# Side-chain replacements in a minibinder against sigma-24

The target was RNA polymerase subunit sigma-24 from Micrococcales, possibly a single domain of it. Its binding site combined nonpolar helical surfaces, several charged side chains and adjoining loops.

Target sequence: MELTRDEVVESLFREHYEGLLRLSYCLLGDRCSAEDVVKEAFCSLQSHWSTLRDRTAPLGYLRVSVLNLSRSRIRTLVRERSRPGWLEPSPPPDTSVSVVDRDEAHRLVEAVRALPRRQCEVIVCRYFLELSEAETASLLGLSTGSVKRHARRARATLLTTLEETR

Starting binder, 87 residues: SSLVRRVFLLAAAMFIMFLADFAKRVLSEEEKEEIVRDFARHARRVYRFLMLGSDSDDDDSDEDLDEEALRHKRRMERAVRRYLDAR

Structure prediction before any mutation:
Amino acid sequence: MELTRDEVVESLFREHYEGLLRLSYCLLGDRCSAEDVVKEAFCSLQSHWSTLRDRTAPLGYLRVSVLNLSRSRIRTLVRERSRPGWLEPSPPPDTSVSVVDRDEAHRLVEAVRALPRRQCEVIVCRYFLELSEAETASLLGLSTGSVKRHARRARATLLTTLEETR
Amino acid sequence: SSLVRRVFLLAAAMFIMFLADFAKRVLSEEEKEEIVRDFARHARRVYRFLMLGSDSDDDDSDEDLDEEALRHKRRMERAVRRYLDAR
Repeated sequence: MELTRDEVVESLFREHYEGLLRLSYCLLGDRCSAEDVVKEAFCSLQSHWSTLRDRTAPLGYLRVSVLNLSRSRIRTLVRERSRPGWLEPSPPPDTSVSVVDRDEAHRLVEAVRALPRRQCEVIVCRYFLELSEAETASLLGLSTGSVKRHARRARATLLTTLEETR
Repeated sequence: SSLVRRVFLLAAAMFIMFLADFAKRVLSEEEKEEIVRDFARHARRVYRFLMLGSDSDDDDSDEDLDEEALRHKRRMERAVRRYLDAR
């Protein structure tokens, strides 16, 4: 790769900023914190560019950086007793202008929120962030067998809830 | 059935929720079309997971969806598009 650092970083920002933000948001449950973490990850890439071992894989560096910075941010929030309910289902959508049935959509999102934490995390990573099984396992510190098991259990619970009349 | 409708409603609600957190700009017609195509792929994955128990990532087609499922998917695609037009 013969592109400059600034050209590579700019391309990564345009192409991957939103995916990295969703990754951090999944871990932190707070958009402002997630934005800060992603910005910090890009700053870290720029600062360590000259010592980067594999300059053909800077996206991997960013993903690891986002993970580490998000975990560090969680420890800080816990220490300050300001910990949000991270990895619980996302806040309800602002449906005041949504074309989707607001009340029913809200109840369905709450069914995802009612899942046990690991099941919710796996569903969000696999099907709403569209990470592979292996990527989900790596991100959450689980085996791929555990990811499969959590997904299977989440599916069973969600189907039961979706079949109920509301 | 109401199950299939609710599956696609959940897919749309979650998609819009994540989209609303990130989308702060004026969108061109081409960008809106791309977002709706992304939703279509997303909704197929959610449907396959919930209805068929599949964890495969490798199919972009509607081959697994019967006519009822396709009807609800297209309805939600239109709902997502209306959401984008309202912004």

All structures and binding effects described here were computed, and none were measured. Each variant was made from the best design so far and compared with it.

## Binder helix 2 and the surface around target Arg155

The first variant, Lys24Tyr with Leu50Tyr, was far inferior by the score. Binder Lys24, in a loop, had made no stable target contact, whereas Leu50 in helix 2 had packed against target Arg155 and Leu158 and hydrogen-bonded to Arg155 through its backbone. The variant could not be placed reliably on the target. Tyrosine may have fitted poorly in the leucine's space, although the two replacements were not separated.

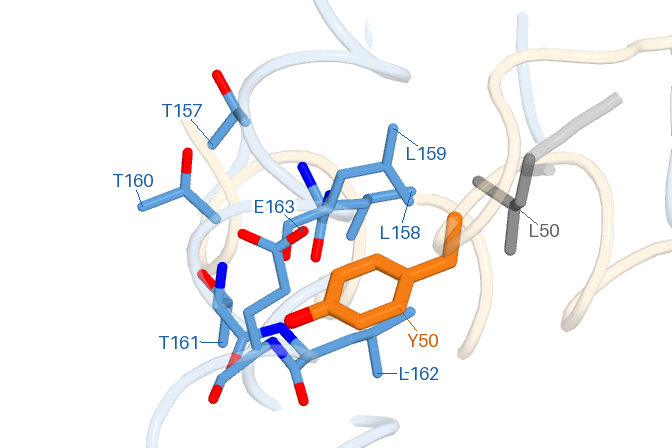
Leu50Tyr overlaid on the earlier pose near target Leu158, Leu159 and Leu162, with the old side chain gray, the new one orange and target residues blue. These views use one predicted model apiece and draw its polar contacts as dashes; the text goes by what most predictions agree on, which may be fewer bonds.

Leu50Glu alone was also far inferior, and gave no dependable binding geometry. A carboxylate might seem a natural partner for target Arg155, but the result suggested that nonpolar packing against that arginine and Leu158 mattered more.

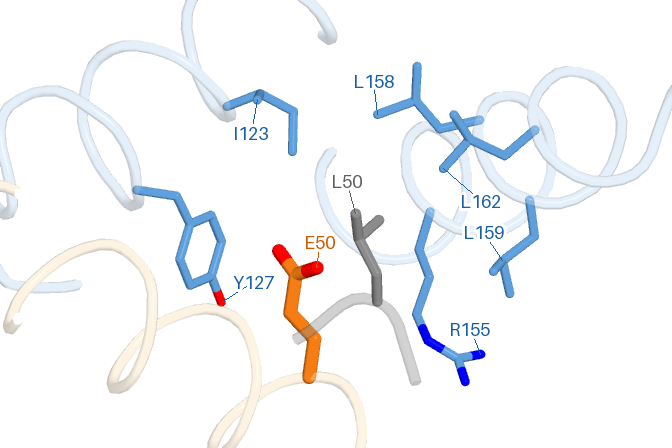
Leu50Glu overlaid on the earlier pose, with target Tyr127, Arg155 and Leu158.

Combining Met17Val with Val46Tyr gave a far inferior variant. Binder Met17 in helix 1 had lain against target Pro93 and Val109, and Val46 in helix 2 against target Phe128. The new complex was too uncertain to read. Lost reach at position 17 or crowding at position 46 could have been responsible.

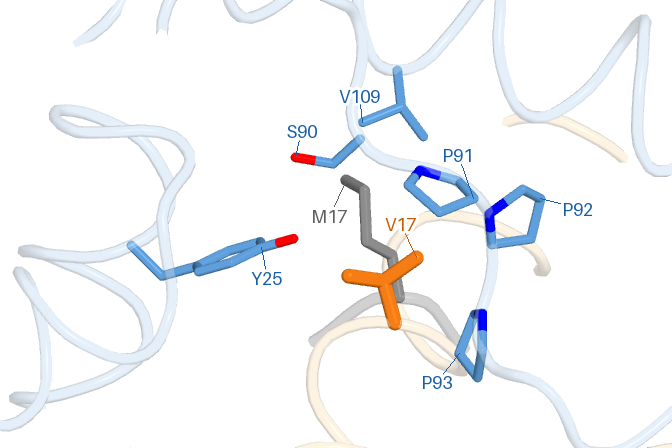
Met17Val beside target Tyr25, Pro93 and Val109.

## Along binder helix 1

Asp21Leu was far superior by the score and was carried forward. The binder's aspartate had hydrogen-bonded to target Tyr25. Leucine instead packed against target Tyr25 and Arg22, while its backbone hydrogen-bonded to Arg31. An aromatic ring and the hydrocarbon stem of an arginine both offer nonpolar surface, which leucine could probably cover without the cost of burying a charge.

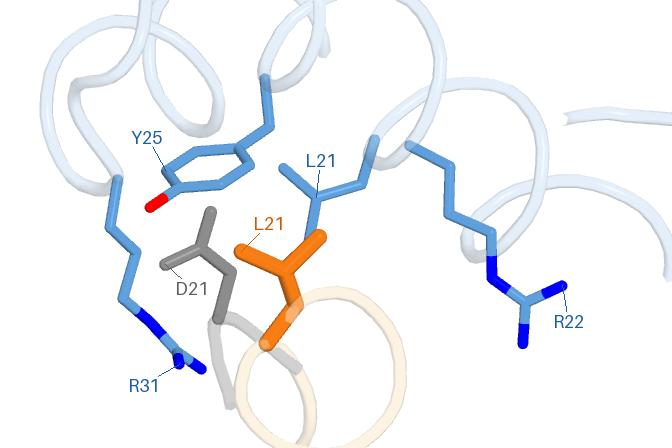
Asp21Leu with target Leu21, Arg22, Tyr25 and Arg31.

Ser2Arg left the score about level and was not kept. Where the serine had lacked a lasting partner, arginine hydrogen-bonded to the backbone of target Glu163. Binder Arg6 also gained contact with target Thr165, while binder Arg82 lost its packing on target Val99. These changes may have offset one another, or the new bond may have been too exposed to add much.

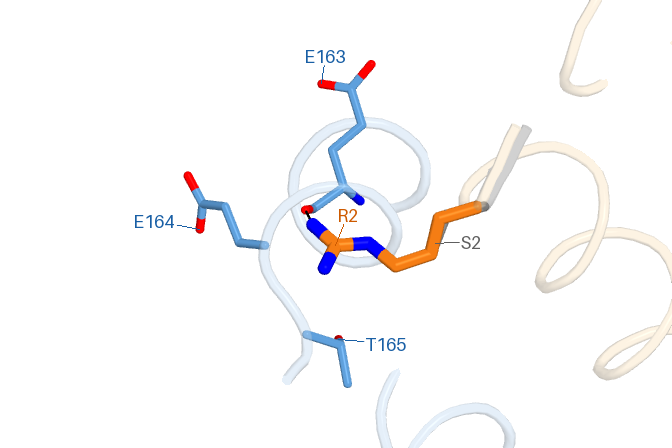
Ser2Arg near target Glu163, Glu164 and Thr165.

The variant carrying Leu9Ala and Ile16Gln roughly equalled the best design so far, which stayed in place. Binder Leu9 had nestled among target Val100, Glu104, Ala105 and Leu108, a patch that alanine hardly reached. Gln16, unlike the isoleucine, engaged the target, packing against Val99 and hydrogen-bonding to the backbones of Val99 and Val100. Among other shifts, binder Arg6 lost its salt bridge to target Glu104 and gained contact with Thr165. The new bonds plausibly compensated for the lost packing.

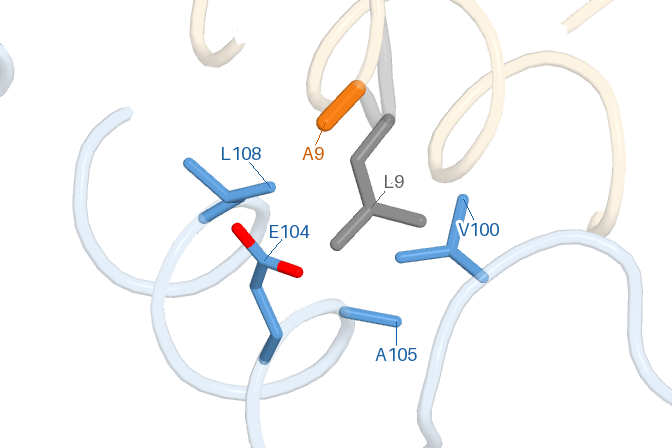
Leu9Ala facing target Val100, Glu104, Ala105 and Leu108.

## Binder helices and the loop after helix 2

Gly53Gln with Arg82Ser was far inferior by the score. In the binder, loop residue Gly53 had only grazed target Arg155, and Arg82 in helix 3 had rested on target Val99. No trustworthy arrangement emerged for the variant. The loop may have needed glycine's backbone freedom, or helix 3 the long arginine side chain.

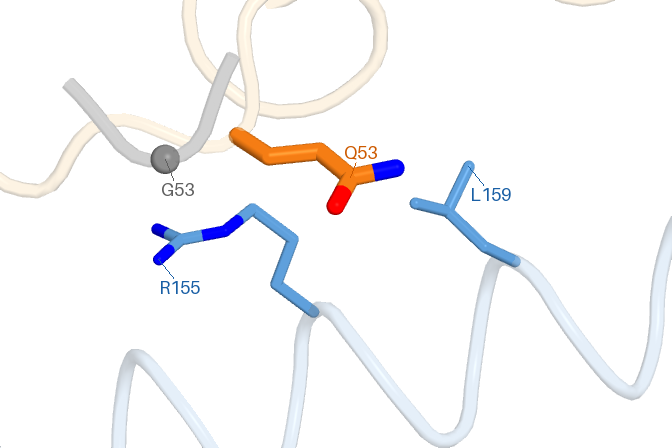
Gly53Gln near target Arg155 and Leu159.

Arg6Ile and His42Tyr together proved far inferior as well. Binder Arg6 in helix 1 had formed a salt bridge with target Glu104, and had both packed against Leu162 and hydrogen-bonded to its backbone. Binder His42 in helix 2 had touched target Phe128 and hydrogen-bonded to Glu130. Isoleucine cannot supply arginine's polar interactions, and tyrosine needs more room than histidine, but without a credible model of the complex neither could be singled out.

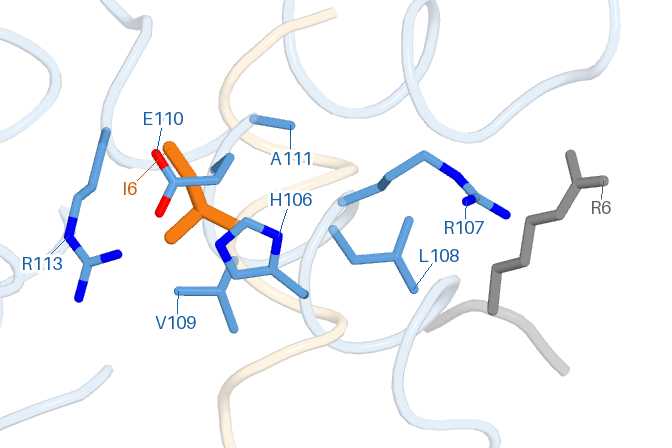
Arg6Ile overlaid on the earlier pose, with target Arg107, Leu108 and Val109.

The adjacent helix 2 replacements Leu50Ser and Met51Phe were far inferior by the score. Binder Met51 had only skimmed target Arg155 and Leu159, and the variant's placement was unresolved. Serine was probably too small and polar to reproduce the leucine's packing on target Arg155 and Leu158, though the added phenylalanine may also have contributed.

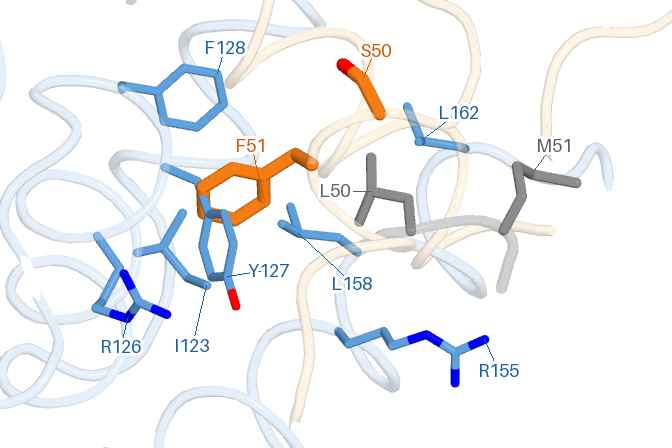
Leu50Ser and Met51Phe overlaid on the earlier pose, with target Tyr127, Arg155 and Leu158.

## Nonpolar target surfaces and the loop around target Val97

Ala13Leu paired with Tyr83Phe was far inferior to the best design so far. Leucine in helix 1 kept the alanine's contact with target Ala105, but the binder shifted, and its Leu9, Met14 and Phe22 lost packing on target Ala105, Val109 and Leu21, respectively. In helix 3, Tyr83 had lain against target Val97, whereas phenylalanine merely brushed Asp94. The larger residue at position 13 may have wedged the helices apart, although the lost hydroxyl could also have mattered.

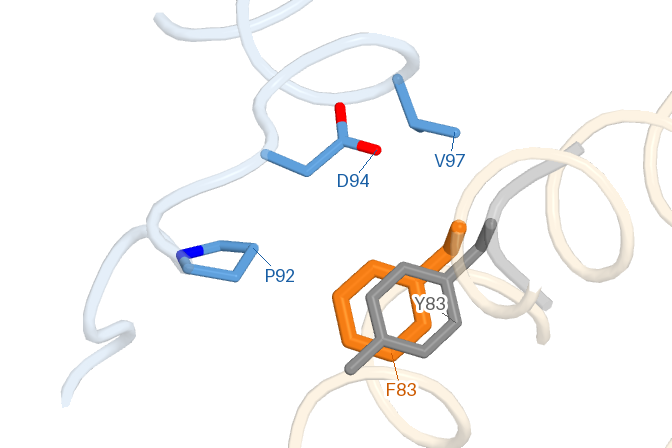
Tyr83Phe with target Pro92, Asp94 and Val97.

A far inferior score also followed Leu10Tyr with Ala20Met, both in helix 1. Binder Leu10 had fitted against target Leu108, Val109 and Val112, and tyrosine lost Val109. Position 20 exchanged a marginal contact with target Arg31 for one with Asp94. The binder moved, separating its Leu3 from target Leu159 and costing its Leu50 the packing on target Arg155. One possible cause was a ring too bulky for this aliphatic patch.

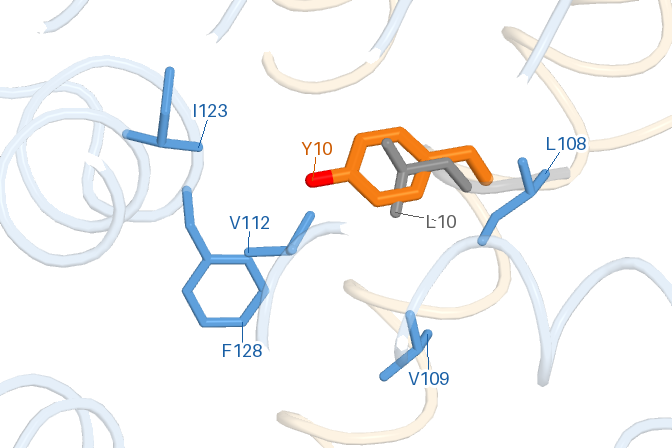
Leu10Tyr among target Leu108, Val109, Val112 and Phe128.

With Phe49Leu and Ala86Ser, the design was far inferior by the score. Binder Phe49 in helix 2 had packed among target Ile123, Tyr127, Ala151 and Arg155, while Ala86 in helix 3 had scarcely met target Val97. The variant had no well-defined bound position. Leucine underfilling the ring's pocket seemed the likelier explanation, but was not tested alone.

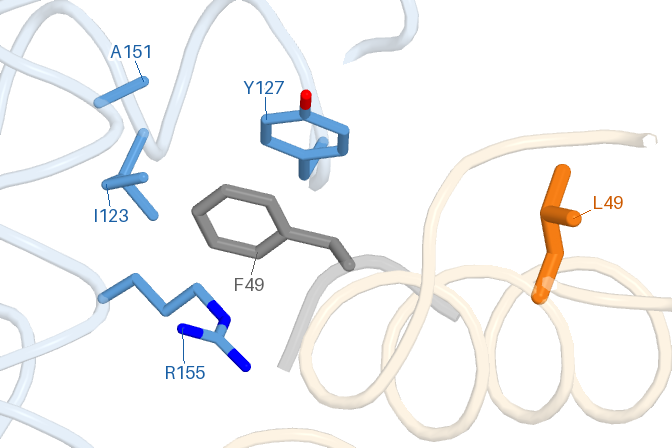
Phe49Leu overlaid on the earlier pose, with target Ile123, Tyr127, Ala151 and Arg155.

## The ends of binder helix 1 and the target's last helix

Ser2Glu with Ala23Pro was superior by the score, and both replacements were retained. The contacts did not explain this. Glutamate put the previously unengaged position 2 near the like charge of target Glu104, and proline gave up the alanine's faint contact with target Arg31. Proline may have stiffened the loop after helix 1, but that remained conjecture.

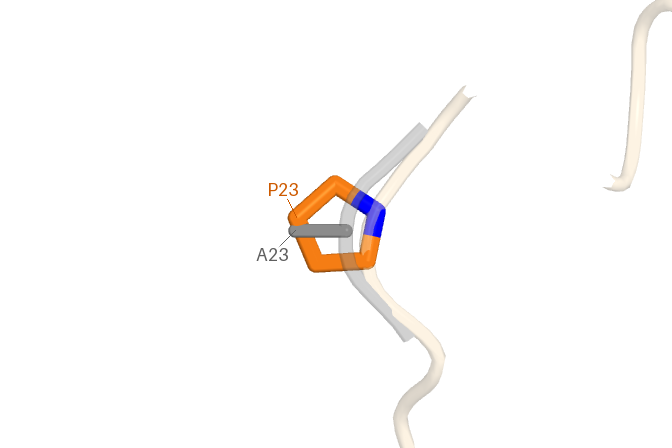
Ala23Pro in the binder, with no target residue near enough to be drawn.

Val7Gln combined with Leu50Asp was far inferior. Binder Val7 in helix 1 had made only glancing contact with target Leu162, and no convincing complex was obtained for the variant. Aspartate put a short, charged group where leucine had covered target Arg155 and Leu158. This matched the result for glutamate alone, without excluding an effect of Gln7.

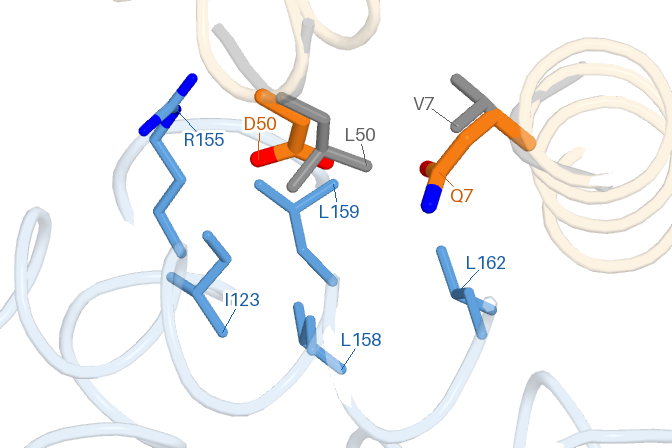
Leu50Asp and Val7Gln overlaid on the earlier pose, with target Arg155, Leu158 and Leu162.

## Around target Phe128 and Leu162

Met14Tyr and Ala86Val were together superior by the score, giving a new best design so far. In helix 1, tyrosine kept the methionine's contacts with target Val109 and Phe128 and added Cys26 and Val112. In helix 3, valine packed against target Val97, which alanine had barely reached. Binder Val46 also gained packing on target Phe128. Both larger side chains appeared to fill available space, so neither could be given sole credit.

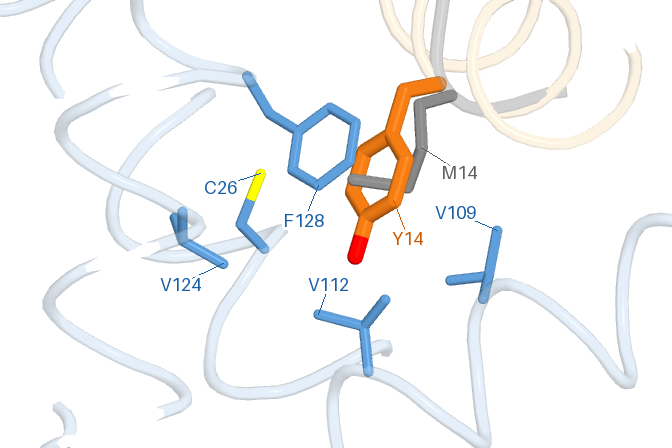
Met14Tyr among target Cys26, Val109, Val112 and Phe128.

Leu3Arg was neither superior nor inferior to any clear degree, and was not adopted. Near the start of helix 1, arginine preserved the leucine's packing on target Leu159 and Leu162 and turned its contact with Glu163 into a salt bridge. Elsewhere, binder Arg6 and Met17 gained packing, but Arg41 lost its salt bridge to target Glu130 and Arg45 its contact with target Tyr127. The gains and losses apparently balanced.

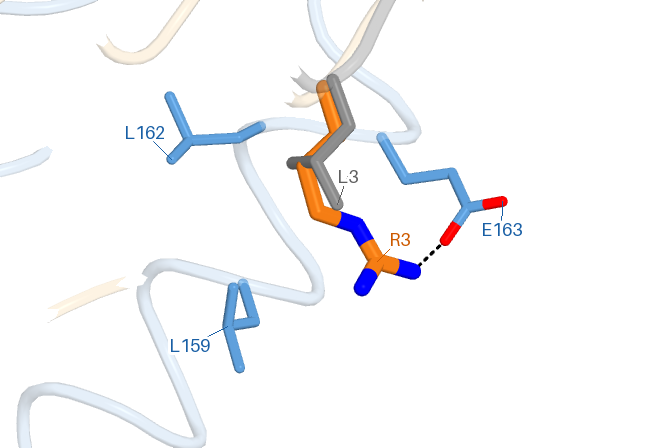
Leu3Arg beside target Leu159, Leu162 and Glu163.

## The whole interface

The best design overall carried Ser2Glu, Met14Tyr, Asp21Leu, Ala23Pro and Ala86Val. It was far superior to the start by the score, and its interface was predicted with confidence.

Final sequence: SELVRRVFLLAAAYFIMFLALFPKRVLSEEEKEEIVRDFARHARRVYRFLMLGSDSDDDDSDEDLDEEALRHKRRMERAVRRYLDVR

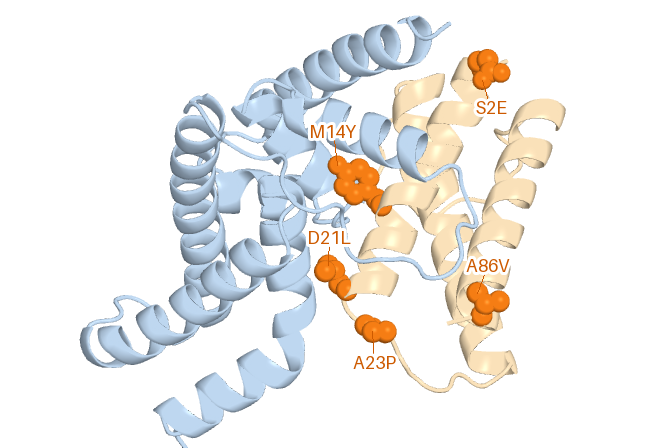
The final complex, with the target pale blue, the binder pale orange and side chains that differ from the start as orange spheres.

The predictions favored a largely nonpolar binder face with closely matched side-chain sizes. The clearest evidence supported leucine over an acidic residue at position 21, against target Tyr25, and at position 50, against target Arg155 and Leu158. Paired replacements less directly supported phenylalanine at 49, leucine at 10, alanine at 13, tyrosine at 14, methionine at 17, valine at 46 and 86, and glycine at 53. Around this core, binder Arg5 and Arg6 paired with target Glu104, Arg41 and His42 with target Glu130, and Asp57 with target Arg126.

The predictions disfavored every variant that replaced Leu50, as well as pairs that enlarged position 10, 13 or 46, shrank position 49, or removed Arg6 and His42 together. Extra arginines near the binder's amino terminus formed new polar contacts but brought no clear gain in predicted binding.